# Substitutions in a minibinder against PmgT

The target is PmgT from Alphaproteobacteria, possibly a single domain of the protein.

Target sequence: MMNVRNIRFSGPMVRALLDGRKTQTRRVLTIPRDYSHAVVSRRGSDGPRYVQLTPSSDYVSARQAPRTCATGDLLWVREAWRTPESLDHLSPKQIEARCKELGYHGPWCPRVTEADNHAHQWLGGDGFREGEPVGRFRASMHMPRWASRITLNVTDVRVQRLQEISEADAKAEGIRPLPMQSETDSSAWWESDYGENQARTPVASFRKLWNSLNDKRDNGWDTNPLVIAVSFEVIKANVDTVLSEVAA

Starting minibinder, 66 residues: SILEAIRRIVTMKPAEAYQELERLLKELGLTPIQRYEVHEMLSSREPPEEIARRAEELAAKARARR

Backbone model:
């Protein structure tokens, strides 16, 4: 059973997706009070479940972990964005309606994605041109499905402690060799994006990245939280385009 | 040729260019995801030569899958 869900990424992580270097992401799982473990089936088709086990295994109860995903799901990516300034007073739903009036063909509506400062369909209708002023910042949580340009096809799901991440997994999270060129040590440093989170190993760089994104929720690296580790294939297309190809 | 068609398309008004490119790509047998890719190249102002080359590559892939 395939579900369509959304997922938010920061600008650096969106760039890692677009570069093809990010094929995994980790999100915190919090076991509810009345449960003791989180598990995922070998096939991953059901996603994570919270289970209650007694020391003697006399009773097992389970419930689906909410706001997670399973192998085979599609995740449409939300990222920070802008529209033409003339649309600043409109909600995303109103923007869609206005763009249809202007001759745009969804899912193609004029927008700028913050991660790469890339204009999409800016000149695709009769109302905007290259020099048109770019409007206000819109947070990723407000990006509508029609504005999303990246879809993730979930290929694997694991439950693990954060610190169980391997060096290979840290690279799959988007950590890469620092491109700077010291003849004596150029390949010895790792980074997350444009020199951020530099460290001597991929995992050390990922630790810095994790803390930069998660320390304010008491989920920092040192707390070693439980995570869902999601592996995926990146498709550079809107999820409704992906769905129309599957249905064909 | 595909390159000649792309060169005409880039001179059109945006809404017309979209419609004409979509028609061309459907005639070439591209899938929805493949057409999405080519439209993104147009909207990013890639050179017409590169857009045409990519459209030809994708058309060949689409034919191989039939």

The site on PmgT combines the aromatic side chain of Trp108, a strand carrying His120, and a stretch from Ile235 to Glu245 that mixes hydrophobic and polar residues. The starting binder meets it mainly through helix 3, with further contacts from helix 2 and the neighboring loops. All structures here are modeled, so every effect on binding is a prediction rather than a measurement. Each trial makes one substitution in the parent, meaning the best design so far.

Trial 1. For T31I, the predicted change in binding is a large decrease. In the parent, Thr31 sits in the loop before helix 3, where it touches and hydrogen-bonds to target Glu245. Isoleucine has no hydroxyl to offer that carboxylate, which may be why the variant has no reliable binding pose. Threonine stays.

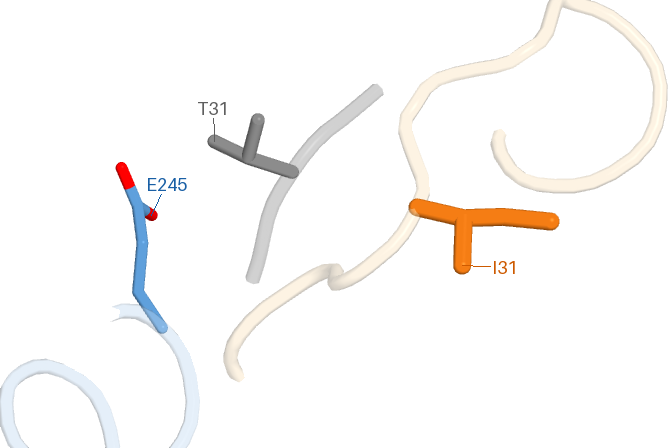
T31I overlaid on the parent's pose near target Glu245, with the old side chain gray, the new one orange and target residues blue. Here and below, any dashes link polar atoms that lie close in one sampled model; some don't hold up in repeat predictions, and the text doesn't count them.

Trial 2. For binding to the target, P32R is predicted to be detrimental. The binder's Pro32 begins helix 3 and rests against target Glu245. Arginine might seem a natural partner for glutamate, but the variant cannot be placed with confidence. Proline's rigidity may help set the start of the helix, and it is retained.

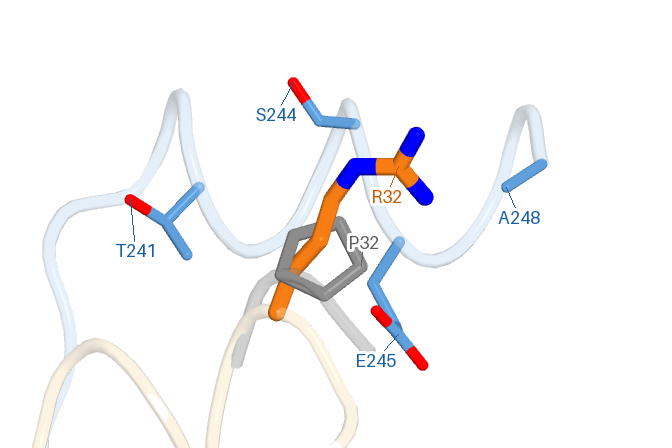
P32R with target Thr241, Ser244, Glu245 and Ala248.

Trial 3. Compared with the parent, the E40D variant is predicted to bind tighter. Glu40, on binder helix 3, lies against target Trp108 and hydrogen-bonds to His120. Aspartate keeps both interactions and adds a hydrogen bond to target His118. Elsewhere, binder Ala15 now touches target Gly103, and binder Ser43 touches target His120. The shorter acid probably fits the histidine pair better and lets the surfaces settle together. E40D is carried forward.

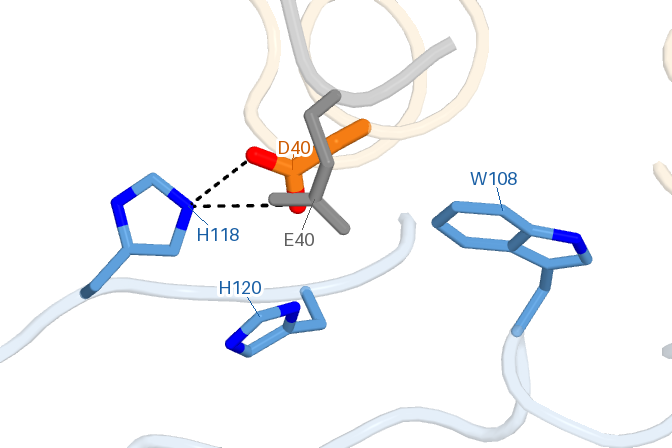
E40D with target Trp108, His118 and His120.

Trial 4. With L42D, the binder is expected to bind the target far less readily. Its Leu42, in helix 3, has no consistent target contact, yet the aspartate variant lacks a dependable pose. The cause may lie within the binder, since aspartate is a poor helix former and cannot replace hydrophobic packing. The parent is unchanged.

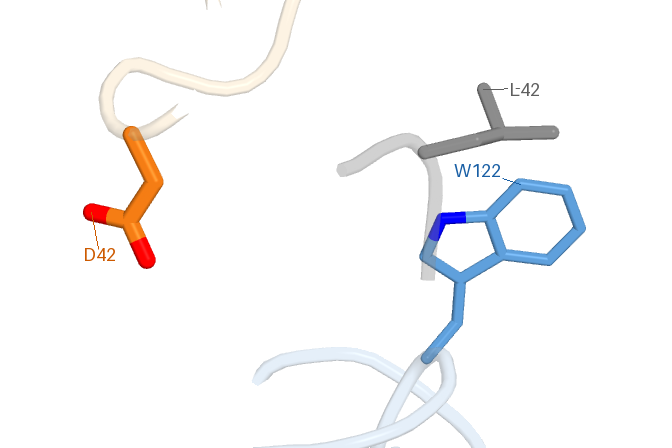
L42D overlaid on the parent's pose near target Trp122.

Trial 5. P14H leaves predicted affinity greatly diminished relative to the parent. Pro14, in binder helix 2, rests against target Tyr104 in this parent. With histidine, no convincing complex emerges, perhaps because a larger, polar ring fits poorly where the compact proline sits. Proline is kept.

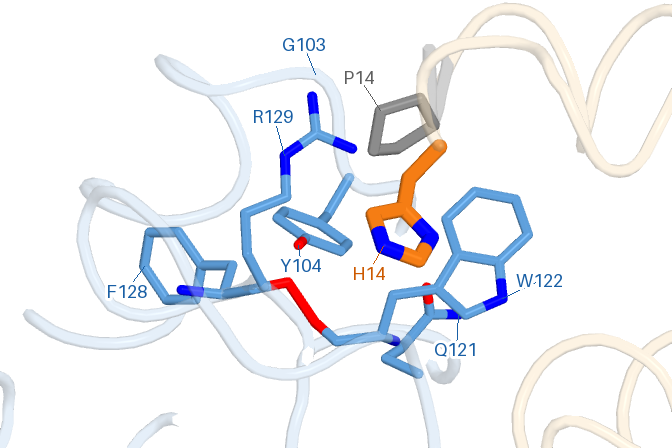
P14H overlaid on the parent's pose among target Gly103, Tyr104, Gln121, Trp122, Phe128 and Arg129.

Trial 6. When S44Y modifies the binder, its computed affinity falls sharply. Ser44, at the end of helix 3, hydrogen-bonds to target His118 and the backbone of Ala119. Tyrosine leans against His118 but makes neither bond. Its hydroxyl lies much farther from the main chain, and ring contact apparently does not repay the loss. Serine stays.

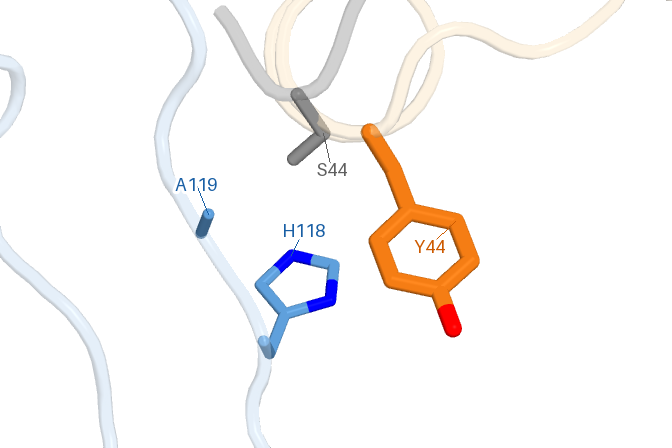
S44Y with target His118 and Ala119.

Trial 7. S43K brings a large decrease in predicted binding. The binder's Ser43, in helix 3, nestles against target His120 and Gln121, with a hydrogen bond joining its backbone to that of Gln121. The lysine variant's placement is uncertain. Such a close approach probably leaves little room for a long, charged side chain, and the substitution is dropped.

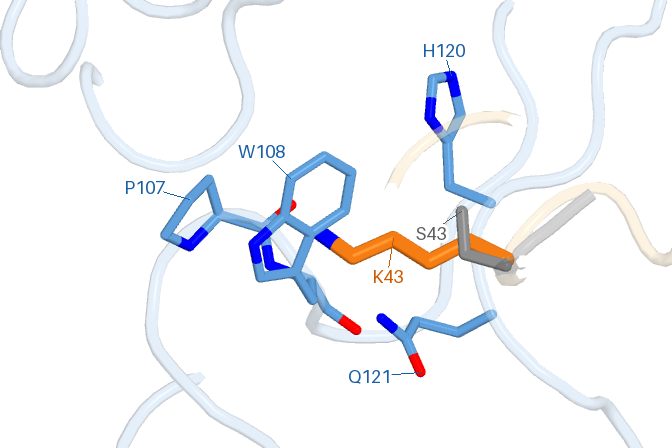
S43K overlaid on the parent's pose near target Pro107, Trp108, His120 and Gln121.

Trial 8. I33Y is strongly detrimental to modeled binding. Ile33, early in binder helix 3, fits against target Ile235, Val242 and Glu245, and its backbone hydrogen-bonds to Glu245. Tyrosine gives no well-defined pose, suggesting that this largely aliphatic patch suits a branched hydrocarbon better than a long ring with a polar tip. Isoleucine remains.

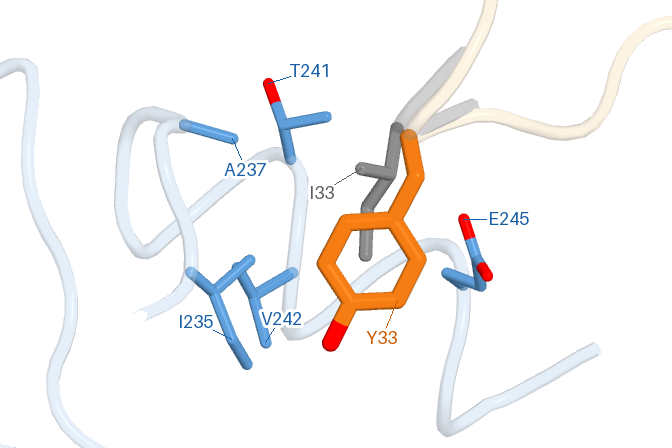
I33Y overlaid on the parent's pose among target Ile235, Ala237, Thr241, Val242 and Glu245.

Trial 9. Against the parent, the R45Q variant is expected to bind much more weakly. Arg45, in the binder loop after helix 3, forms a salt bridge with target Glu130. Neutral glutamine cannot form that pair, and the variant has no trustworthy pose. The lost bridge may matter in this parent, although one substitution cannot establish a need for charge. Arginine stays.

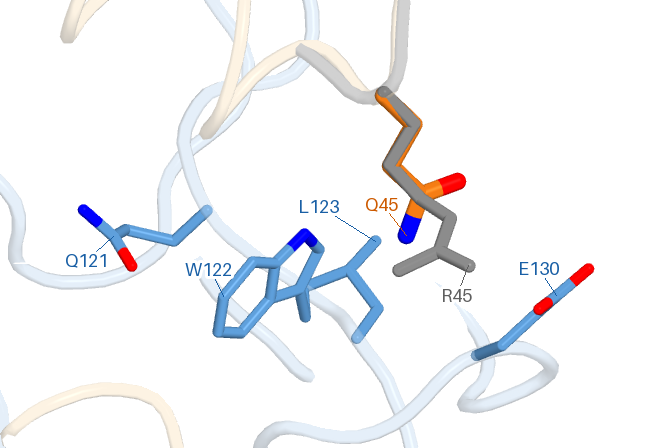
R45Q overlaid on the parent's pose near target Gln121, Trp122, Leu123 and Glu130.

Trial 10. Carrying Y36E, the binder is predicted to engage the target far less readily. From the middle of helix 3, its Tyr36 spans target Pro107, Trp108, Lys236, Ala237, Asn238 and Thr241. The glutamate variant cannot be positioned reliably. A flexible acid probably reproduces neither tyrosine's broad face nor the reach of its hydroxyl. The parent stands.

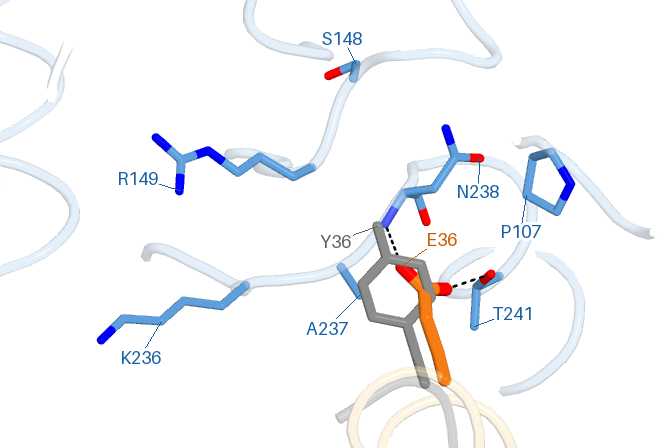
Y36E with target Pro107, Ser148, Arg149, Lys236, Ala237, Asn238 and Thr241.

Trial 11. With A55I, predicted affinity is improved over the parent. Position 55 lies in binder helix 4, and neither residue makes a lasting target contact. Elsewhere, binder Ser43 loses its packing against target Gln121, so the contacts do not explain the gain. The larger hydrophobic side chain might support the binder's own fold. A55I joins E40D in the parent.

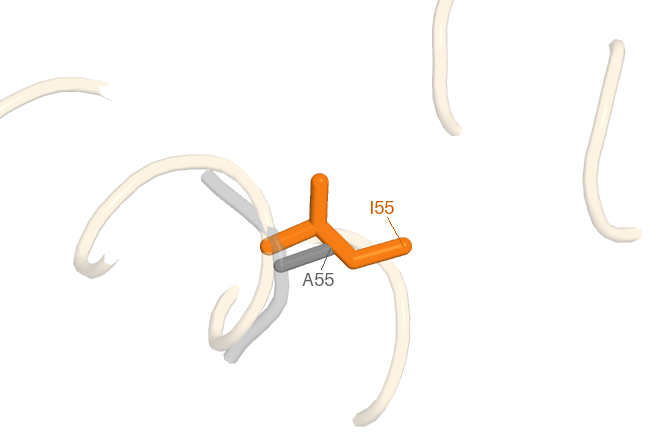
A55I, with no target residue close enough to be drawn.

Trial 12. T31I is now made in the updated parent, and computed affinity falls steeply. The parent's loop residue Thr31 still hydrogen-bonds to target Glu245, and isoleucine again leaves the pose unresolved. The same result in a different background strengthens the inference that the hydroxyl matters. Threonine is kept.

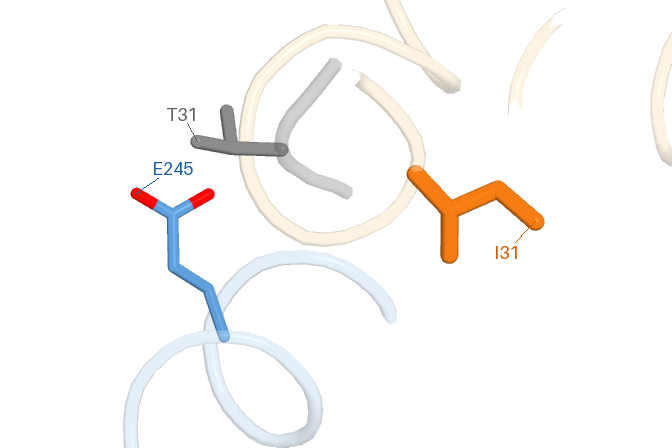
T31I overlaid on the updated parent's pose near target Glu245.

Trial 13. For L42M, the predicted change in binding is an increase. In this parent, Leu42 on helix 3 touches target Trp122, whereas methionine has no persistent target contact, so the contacts leave the gain unexplained. Taken with L42D, the result suggests that the position favors a hydrophobic, helix-compatible residue, with flexible methionine perhaps fitting the fold better. L42M is carried forward.

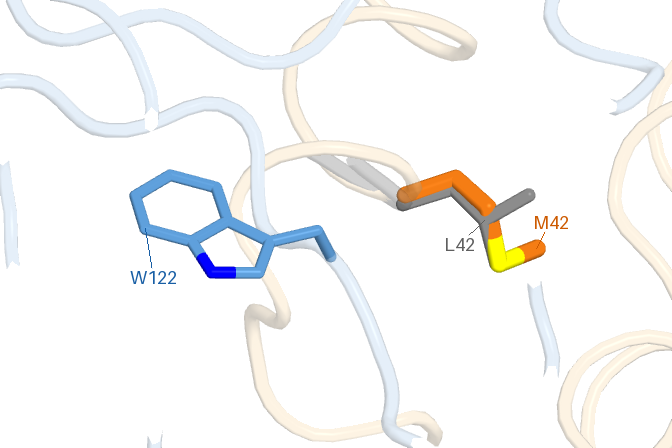
L42M with target Trp122.

Trial 14. For binding to the target, Y36F is predicted to be highly detrimental. On binder helix 3, phenylalanine touches the same target residues as tyrosine: Trp108, Ala237, Asn238 and Thr241. Binder Arg45, however, loses contact with target Gln121. The ring alone appears insufficient, although the contacts do not reveal what the hydroxyl contributes. Tyrosine stays.

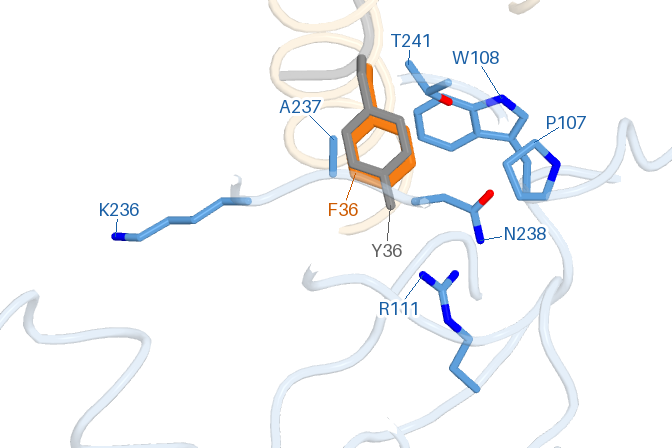
Y36F with target Pro107, Trp108, Arg111, Lys236, Ala237, Asn238 and Thr241.

Trial 15. The R45L variant and the parent are predicted to bind about equally. The binder's loop residue Arg45 now lies against target Gln121 without its earlier salt bridge, and leucine preserves that contact. Charge therefore seems dispensable in this parent. The contrast with R45Q could reflect either the changed background or leucine's hydrophobicity. With no clear gain, arginine is retained.

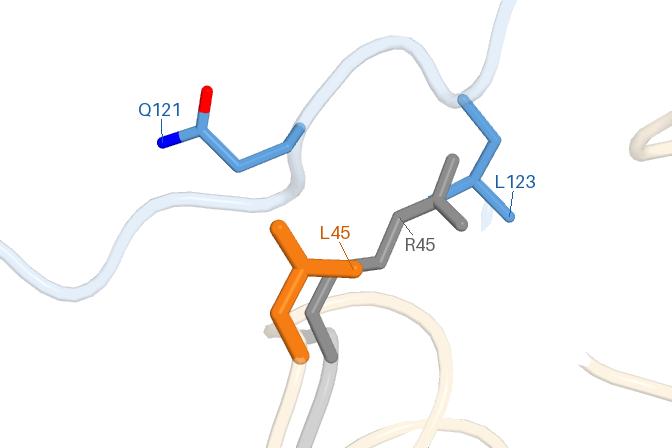
R45L with target Gln121 and Leu123.

The best design carries E40D, L42M and A55I. It is predicted to bind far better than the starting design, and its interface is modeled with confidence.

Final sequence: SILEAIRRIVTMKPAEAYQELERLLKELGLTPIQRYEVHDMMSSREPPEEIARRIEELAAKARARR

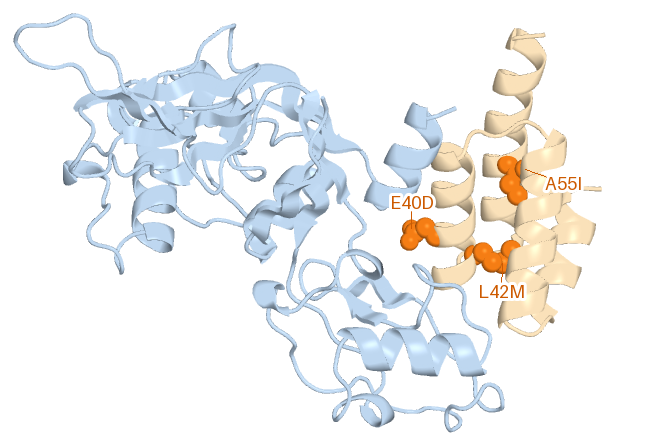
The final complex, with the target pale blue, the binder pale orange and the side chains changed by E40D, L42M and A55I as orange spheres.

Against PmgT, the predictions favor an interface carried by binder helix 3. They prefer a branched hydrophobic residue at position 33 against target Val242, tyrosine with its hydroxyl at 36 beside target Trp108, and a short acid at 40 reaching target His118 and His120. Small serines suit positions 43 and 44, while binder Thr31 and Pro32 offer target Glu245 a hydrogen bond and a compact ring. On helix 2, proline is favored at 14 against target Tyr104. Binder Ala15, Tyr18 and His39 also contact the target but are untested.

Outside the steady contacts, the predictions favor hydrophobic methionine at binder position 42 and isoleucine at 55, and the final design accepts arginine or leucine at 45. They argue against added bulk at 14, 32, 33, 43 and 44, loss of the hydroxyl at 31 or 36, an acid at 36 or 42, and, at least in the parent tested, glutamine at 45.